# Mutating a minibinder against methyltransferase type 11

The target was methyltransferase type 11 from Pseudomonadota.

Target sequence: MKKRSSYIPALHYHWLTRWYDPMMRWFFPESGINAGLIARAHIQSGQTVLDVGCGTGTLALLMKQGHPDVAVHGLDIDAEILRIAQRKAAQAGQNILWQQGTATCLPYPDQSVDHVVASLLLHHLARQDKQHMLREAFRVLKPGGALHVADFGRPHDFSMGLISGFMRWFEEIHDNVLGLLPVFMTDAGFHPVETIVHYRTVAGTIALYRGVKPLI

Starting binder: HHGGRAARARRKLLRQLAATLRLVRDALARFRAFLRFFRAARRRVAAAGDDEEAREDIEELDDIIAFLRRFIRVYLKLLRFVLRLRRRTRAQ

Co-folded model of the target and the binder:
């Protein structure tokens, strides 16, 4: 049973949606984080990529646009969010395979994808569900495949230390701020696990992590 | 030369606190602008009707307003802490 307190609820009246998007982009500087993730993921022709917790599909669309010959899947628990993602993809002429489902039980076969992406998802999950999601990501990845996580992490400068410290007590991002996501990734079987880059935000440090599923 | 090292450490901390204050003040100003905007939107929805759709919108607007207020509360505590630490550091 997951609380949706960190997700902005979908509004029933479409005129209010225009207010959410600018605010959300400011809280989570998605364009910079998405660009950084895509630039560093090393997605190659003919591969399959899964975006877990894809939201309105912004990252999935960018991946498909940058790599037209890659199979892109988007998974989210929220059916209303997925309808928005479907419309955006249709308007962009992009063929993306959307699936409603939970992050902790991925509806994909073992060793079926080359990349798994989880952007701003894991901090919404309780510790046990974070661990379950990471084990599922490991399961669905092919040997040699990679998991890319963009989420709150250990603070990387003085100001982020103060902001993250105060946000940790206010928000339930405790595991993330302590830097436990790489530990959970290692526990799920990923090796190596690397912190690739950091971003400053009003809510603290966002880190990009990468974990590789060993060949054997 | 302990006095020189302490003075350099104090100046570095004061620079770090000044940078943090700029971030905190800029964020607070923006949180408050968003809060004003969504409170005004809430008033318009409430004035336009009281049917089920209006009630659902008001609930979602109240969630957004509560979310912004939580950030403002955290940032005000942070602001007070940073100002207090700056005052103490200057007095050394």
């Amino acid at each position: 049973m997951k609380k949706r307190s960190s997700y902005i609820p979908a509004l029933h009246y479409h005129w209010l949606t225009r207010w959410y998007d600018p605010m959300m982009r400011w809280f989570f500087p998605e364009s910079g984080i998405n660009a950084g993730l895509i630039a560093r993921a090393h997605i190659q022709s003919g591969q399959t990529v899964l975006d877990v917790g894809c939201g309105t599909g912004t990252l999935a669309l960018l991946m498909k646009q940058g790599h037209p010959d890659v199979a892109v899947h988007g998974l989210d628990i929220d059916a209303e969010i997925l309808r928005i993602a479907q419309r955006k993809a249709a308007q962009a002429g992009q063929n993306i395979l959307w699936q409603q489902g939970t992050a902790t039980c991925l509806p994909y076969p073992d060793q079926s994808v080359d990349h798994v992406v989880a952007s701003l998802l894991l901090h919404h999950l309780a510790r046990q569900d974070k661990q379950h999601m990471l084990r599922e990501a490991f399961r669905v990845l092919k040997p040699g495949g990679a998991l890319h996580v963009a989420d709150f992490g250990r603070p990387h400068d003085f100001s982020m230390g103060l902001i993250s410290g105060f946000m940790r007590w206010f928000e339930e991002i405790h595991d993330n701020v302590l830097g436990l996501l790489p530990v959970f990734m290692t526990d799920a079987g990923f090796h190596p696990v690397e912190t690739i880059v950091h971003y400053r935000t009003v809510a603290g440090t966002i880190a990009l992590y990468r974990g590789v599923k060993p060949l054997i | 030369h302990h006095g020189g090292r302490a003075a350099r450490a104090r100046r570095k901390l004061l620079r770090q606190l000044a940078a943090t204050l700029r971030l905190v003040r800029d964020a607070l100003a923006r949180f408050r602008a968003f809060l004003r905007f969504f409170r005004a939107a809430r008033r318009r929805v409430a004035a336009a009707g009281d049917d089920e759709e209006a009630r659902e919108d008001i609930e979602e607007l109240d969630d957004i307003i509560a979310f912004l207020r939580r950030f403002i509360r955290v940032y005000l505590k942070l602001l007070r802490f940073v100002l207090r630490l700056r005052r103490r550091t200057r007095a050394q």

All structures and binding outcomes here are computed predictions, with no affinity measurements behind them.

## Trial 1: F37H

F37H was predicted to leave binding about the same, so the starting design remained the running best. On the binder's first helix, F37 had rested against target W19. Histidine found no steady partner, but binder A41 picked up W19, perhaps compensating.

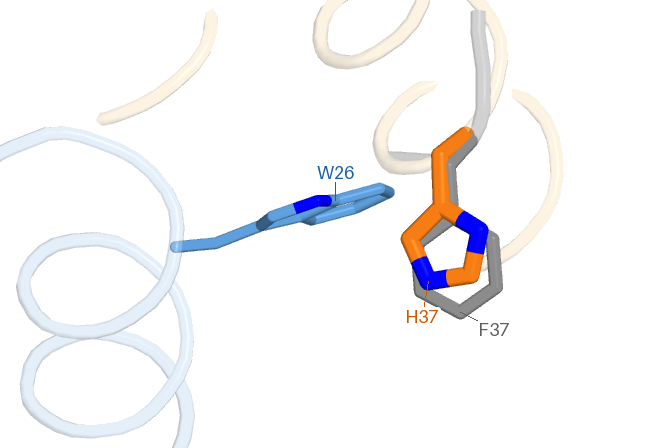
F37H near target W26, with the old binder laid onto the new pose, the old side chain gray, the new one orange and target residues blue. In every panel, a dashed line is a polar contact in that particular model; some don't hold up in repeat predictions, and the text doesn't count them.

## Trial 2: F34W

With F34W the modelled interaction was essentially unchanged, and the mutation was dropped. Phenylalanine at this first-helix position had touched target M23; the larger indole also reached W26 and F27, to no evident advantage.

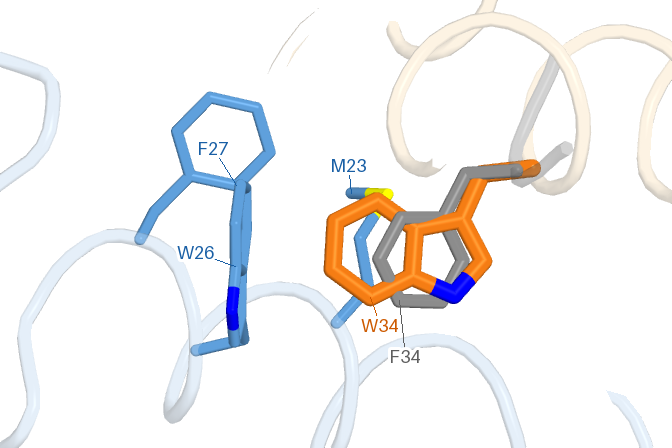
F34W with target M23, W26 and F27.

## Trial 3: L23F+E52P

L23F+E52P was predicted to strengthen binding and became the running best. On the first helix, L23 had only grazed target S159 and R200, whereas phenylalanine settled against M160, I163, T201 and V202. Binder position 52, in the second helix, made no steady contact as either residue. A larger ring filling a mostly nonpolar patch seemed the likelier explanation, but neither mutation was tested alone.

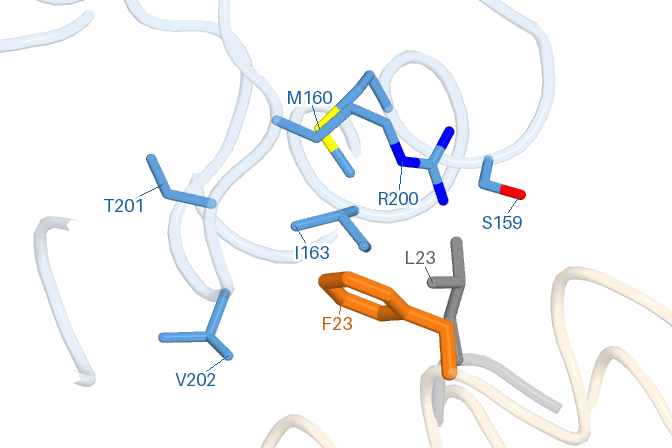
L23F among target S159, M160, I163, R200, T201 and V202.

## Trial 4: F71V

The modelled interaction got weaker with F71V, which was discarded. From the second helix, F71 had spanned target F27, M167, V202 and A203. Valine kept only F27, the pose shifted, and binder R70 left target F170. The short side chain probably could not bridge these separate segments of the target.

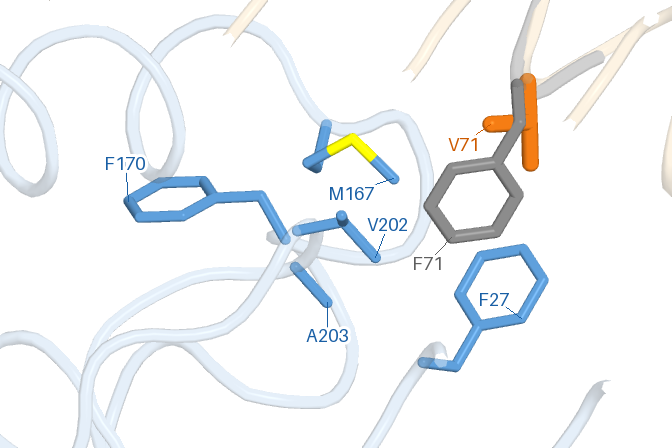
F71V with target F27, M167, F170, V202 and A203.

## Trial 5: F34Y

F34Y made little difference to predicted binding and was not kept. In the running best, F34 lay against target M23 and W26. Tyrosine stayed on M23 and hydrogen-bonded to its backbone, but gave up W26. Together with F34W, this suggested a position tolerant of different aromatic rings.

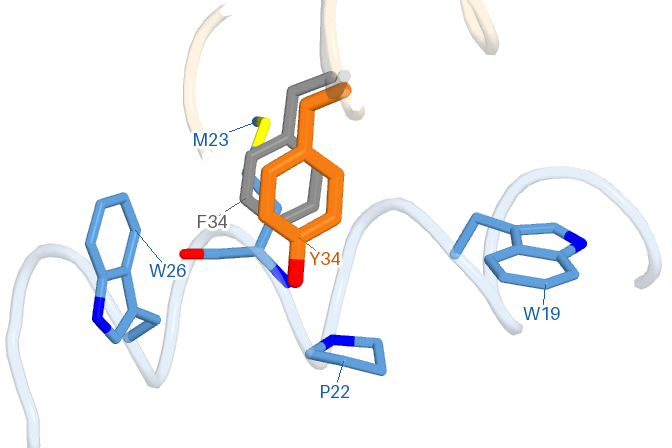
F34Y beside target W19, P22, M23 and W26.

## Trial 6: K77R+L78I

Predicted binding held steady with K77R+L78I, and the running best stood. On the second helix, arginine leaned on target F166 as lysine had. Isoleucine retained leucine's contacts with target I163 and F166 but lost L162, which binder F81 and V82 now touched. Those neighbours may have made up for the change in shape.

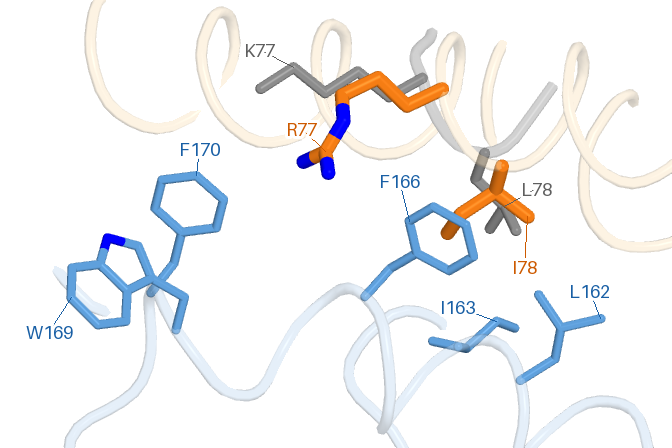
K77R+L78I with target L162, I163, F166, W169 and F170.

## Trial 7: Y75A

Y75A was predicted to impair binding severely and was rejected. This second-helix tyrosine had packed against target M167 and V202 and hydrogen-bonded to the V202 backbone. With alanine, the binder could not be placed reliably, so the new contacts were unknown. The tyrosine plausibly served as an anchor.

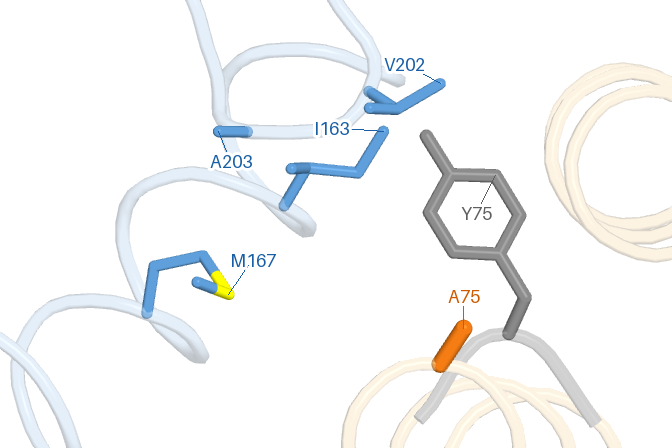
Y75A with target I163, M167, V202 and A203.

## Trial 8: E56M+L78G

E56M+L78G weakened the modelled interaction, and neither mutation was carried forward. Early in the second helix, E56 had touched target H12 and formed a salt bridge with R4, although it also lay near the like-charged target E80. Methionine made no lasting contact.

L78 had covered target L162, I163 and F166, whereas glycine merely brushed F166, and the pose moved. Glycine also tends to destabilize helices. Lost charge pairing, lost packing or a looser helix could each have contributed.

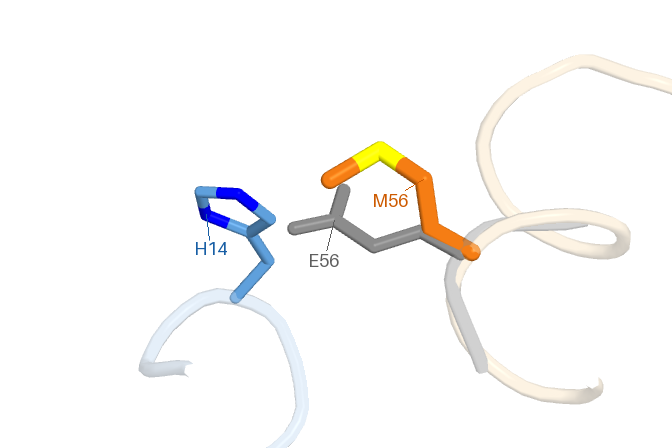
E56M near target H14, with the old binder superimposed on the new pose.

## Trial 9: F31M+F37H

F31M+F37H was predicted to neither improve nor impair binding appreciably, and was set aside. On the first helix, F31 had contacted target W26, F27 and V202; methionine held only W26. Binder F37 had touched target W15 and W19 in this background, and histidine kept W19. The lost contacts apparently cost little, at least in combination.

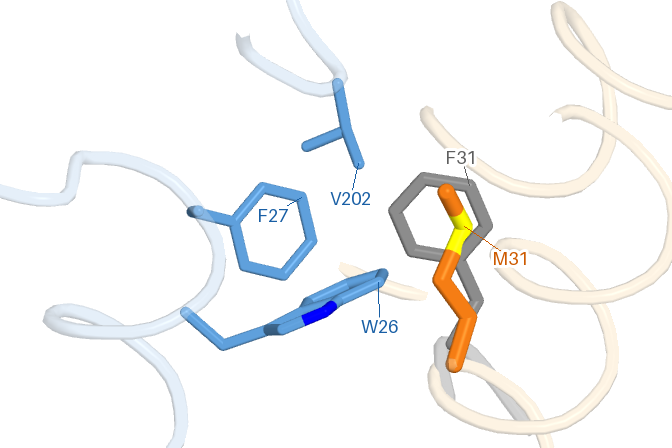
F31M with target W26, F27 and V202.

## Trial 10: Y75N

The modelled interaction became much weaker with Y75N, so tyrosine stayed. Asparagine made no steady contact, forfeiting both the packing against target M167 and V202 and the backbone hydrogen bond, although binder A27 now touched target V202. An amide can form hydrogen bonds, but this one was probably too short to reach. As with alanine, ring and hydroxyl were lost together, leaving their separate contributions unknown.

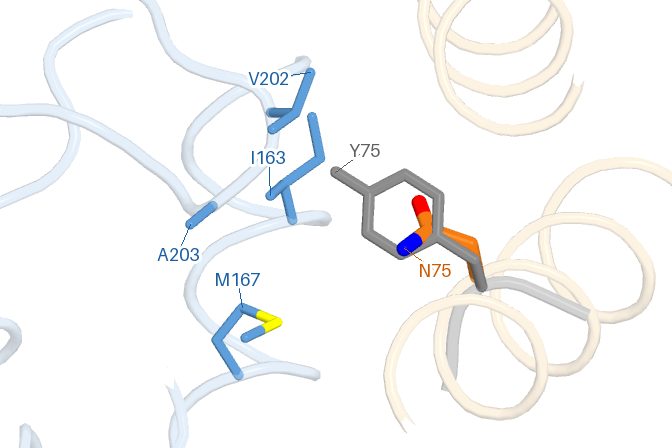
Y75N beside target I163, M167, V202 and A203.

## Trial 11: V74T

V74T was predicted to improve binding and joined L23F+E52P in the running best. On the second helix, valine had sat against target F166, M167 and W169. Threonine, nearly the same shape, preserved that packing and added a hydrogen bond to W169, which binder F71 now also touched. Binder R70 lost target F170, and binder Y75 lost target M167. The likely gain was a polar interaction added without extra bulk.

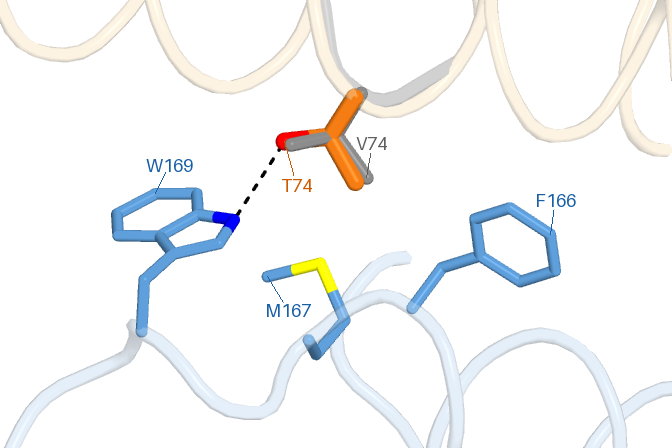
V74T with target F166, M167 and W169.

## Trial 12: L17I+T74I

L17I+T74I was predicted to weaken binding sharply and was discarded. On the first helix, I17 touched target F158 as leucine had. Binder I74 kept target M167 and reached F170, but lost F166 and W169, hydrogen bond included. Binder R70 and F71 also came off target W169. This pointed toward position 74, though a cost from placing a β-branched residue in the helix at 17 could not be excluded.

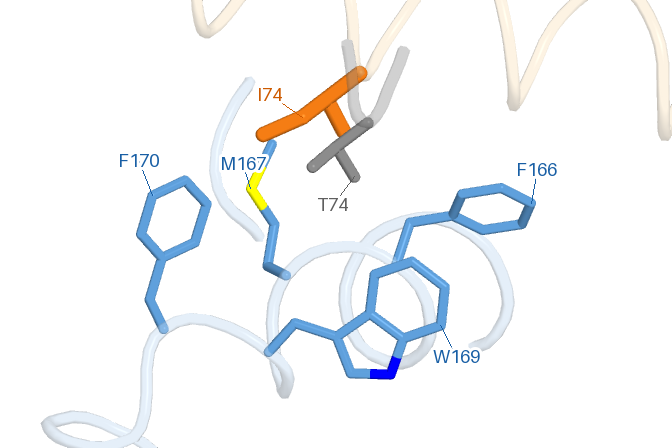
T74I among target F166, M167, W169 and F170.

## Trial 13: L78V

L78V impaired predicted binding, and leucine was retained. Valine still met target F166 but no longer L162 or I163, and the hydrogen bond from binder T74 to target W169 disappeared. Reach seemed to matter here, consistent with the earlier pairs, in which isoleucine was tolerated and glycine accompanied a decline.

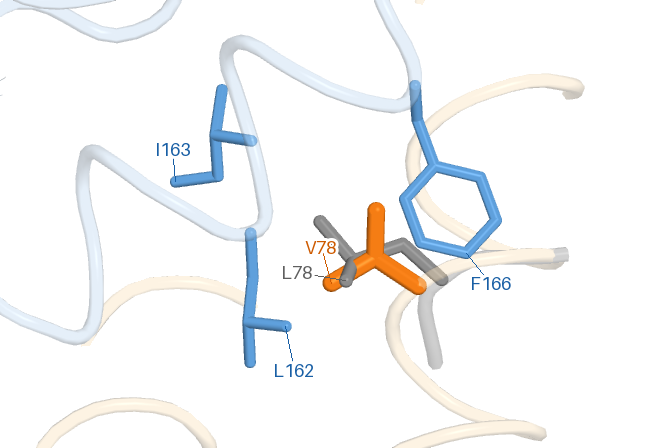
L78V with target L162, I163 and F166.

## Trial 14: F37V+V82Y

With F37V+V82Y the modelled interaction got far weaker, and the running best was unchanged. Binder V37 packed against target W19, which F37 had only skimmed in this background. Late in the second helix, V82 had scarcely reached target L162, while tyrosine engaged both F158 and L162.

These local gains did not explain the outcome. Elsewhere, binder T20 lost its hydrogen bond to target S159, and binder R70 and F71 lost target W169. The bulky tyrosine may have disturbed the fit, but the two mutations were not separated.

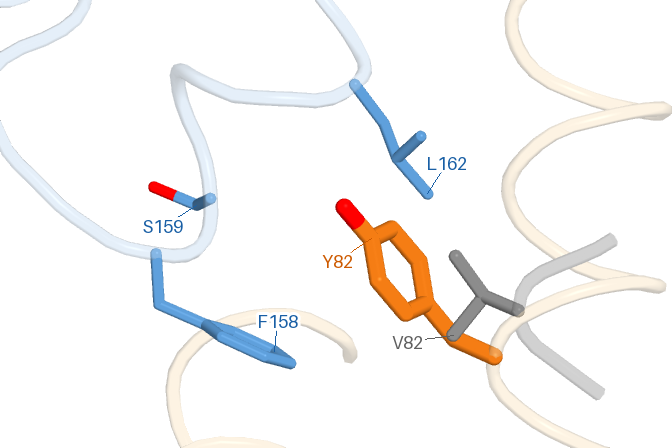
V82Y beside target F158, S159 and L162.

## Trial 15: F31L

F31L was predicted to weaken binding and was not adopted. Leucine kept phenylalanine's contact with target F27 but lost W26 and V202, which binder A33 and A27 respectively picked up. Methionine, tolerated alongside F37H, had kept target W26 instead, so reaching that tryptophan from position 31 may have been what mattered.

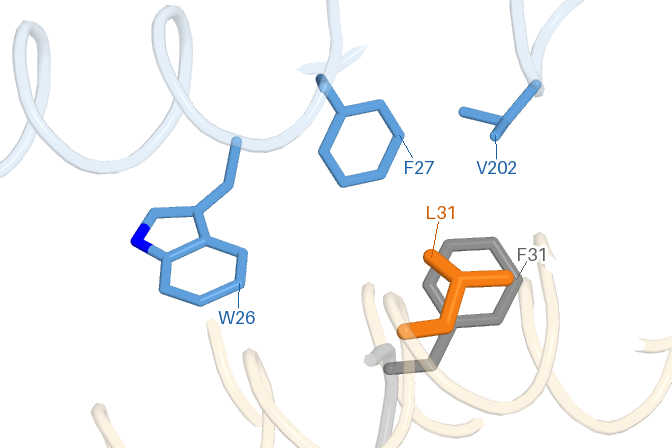
F31L with target W26, F27 and V202.

## The final design: L23F+E52P+V74T

The best design overall carried L23F+E52P+V74T. It was predicted to bind much more strongly than the starting design, with a confidently modelled interface.

Final binder: HHGGRAARARRKLLRQLAATLRFVRDALARFRAFLRFFRAARRRVAAAGDDPEAREDIEELDDIIAFLRRFIRTYLKLLRFVLRLRRRTRAQ

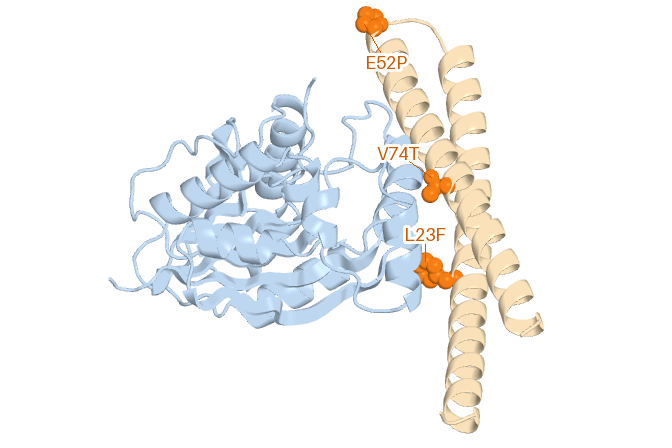
The final complex, with the target pale blue, the binder pale orange and the side chains of L23F+E52P+V74T as orange spheres.

## What this target wants from a binder

The predictions favored a broad nonpolar face with well-placed hydrogen bonds. On the binder's second helix, that meant an aromatic ring at 71 bridging target F27, M167 and V202, and tyrosine at 75 bonding to the target's V202 backbone. It also meant a small hydroxyl-bearing threonine at 74 for target W169, and a leucine-sized side chain at 78 for target I163 and F166.

On the first helix, they favored phenylalanine at 23, tested only with E52P, against target M160, I163 and V202, and a hydrophobic residue at 31 that reached target W26. Binder position 34 accepted each aromatic tried, and 37 tolerated histidine.

The predictions argued against shortening binder positions 71, 75 or 78, against leucine at 31, and against the pairs L17I+T74I and F37V+V82Y. Added bulk alone was no guarantee of stronger predicted binding, even when it touched more of the target.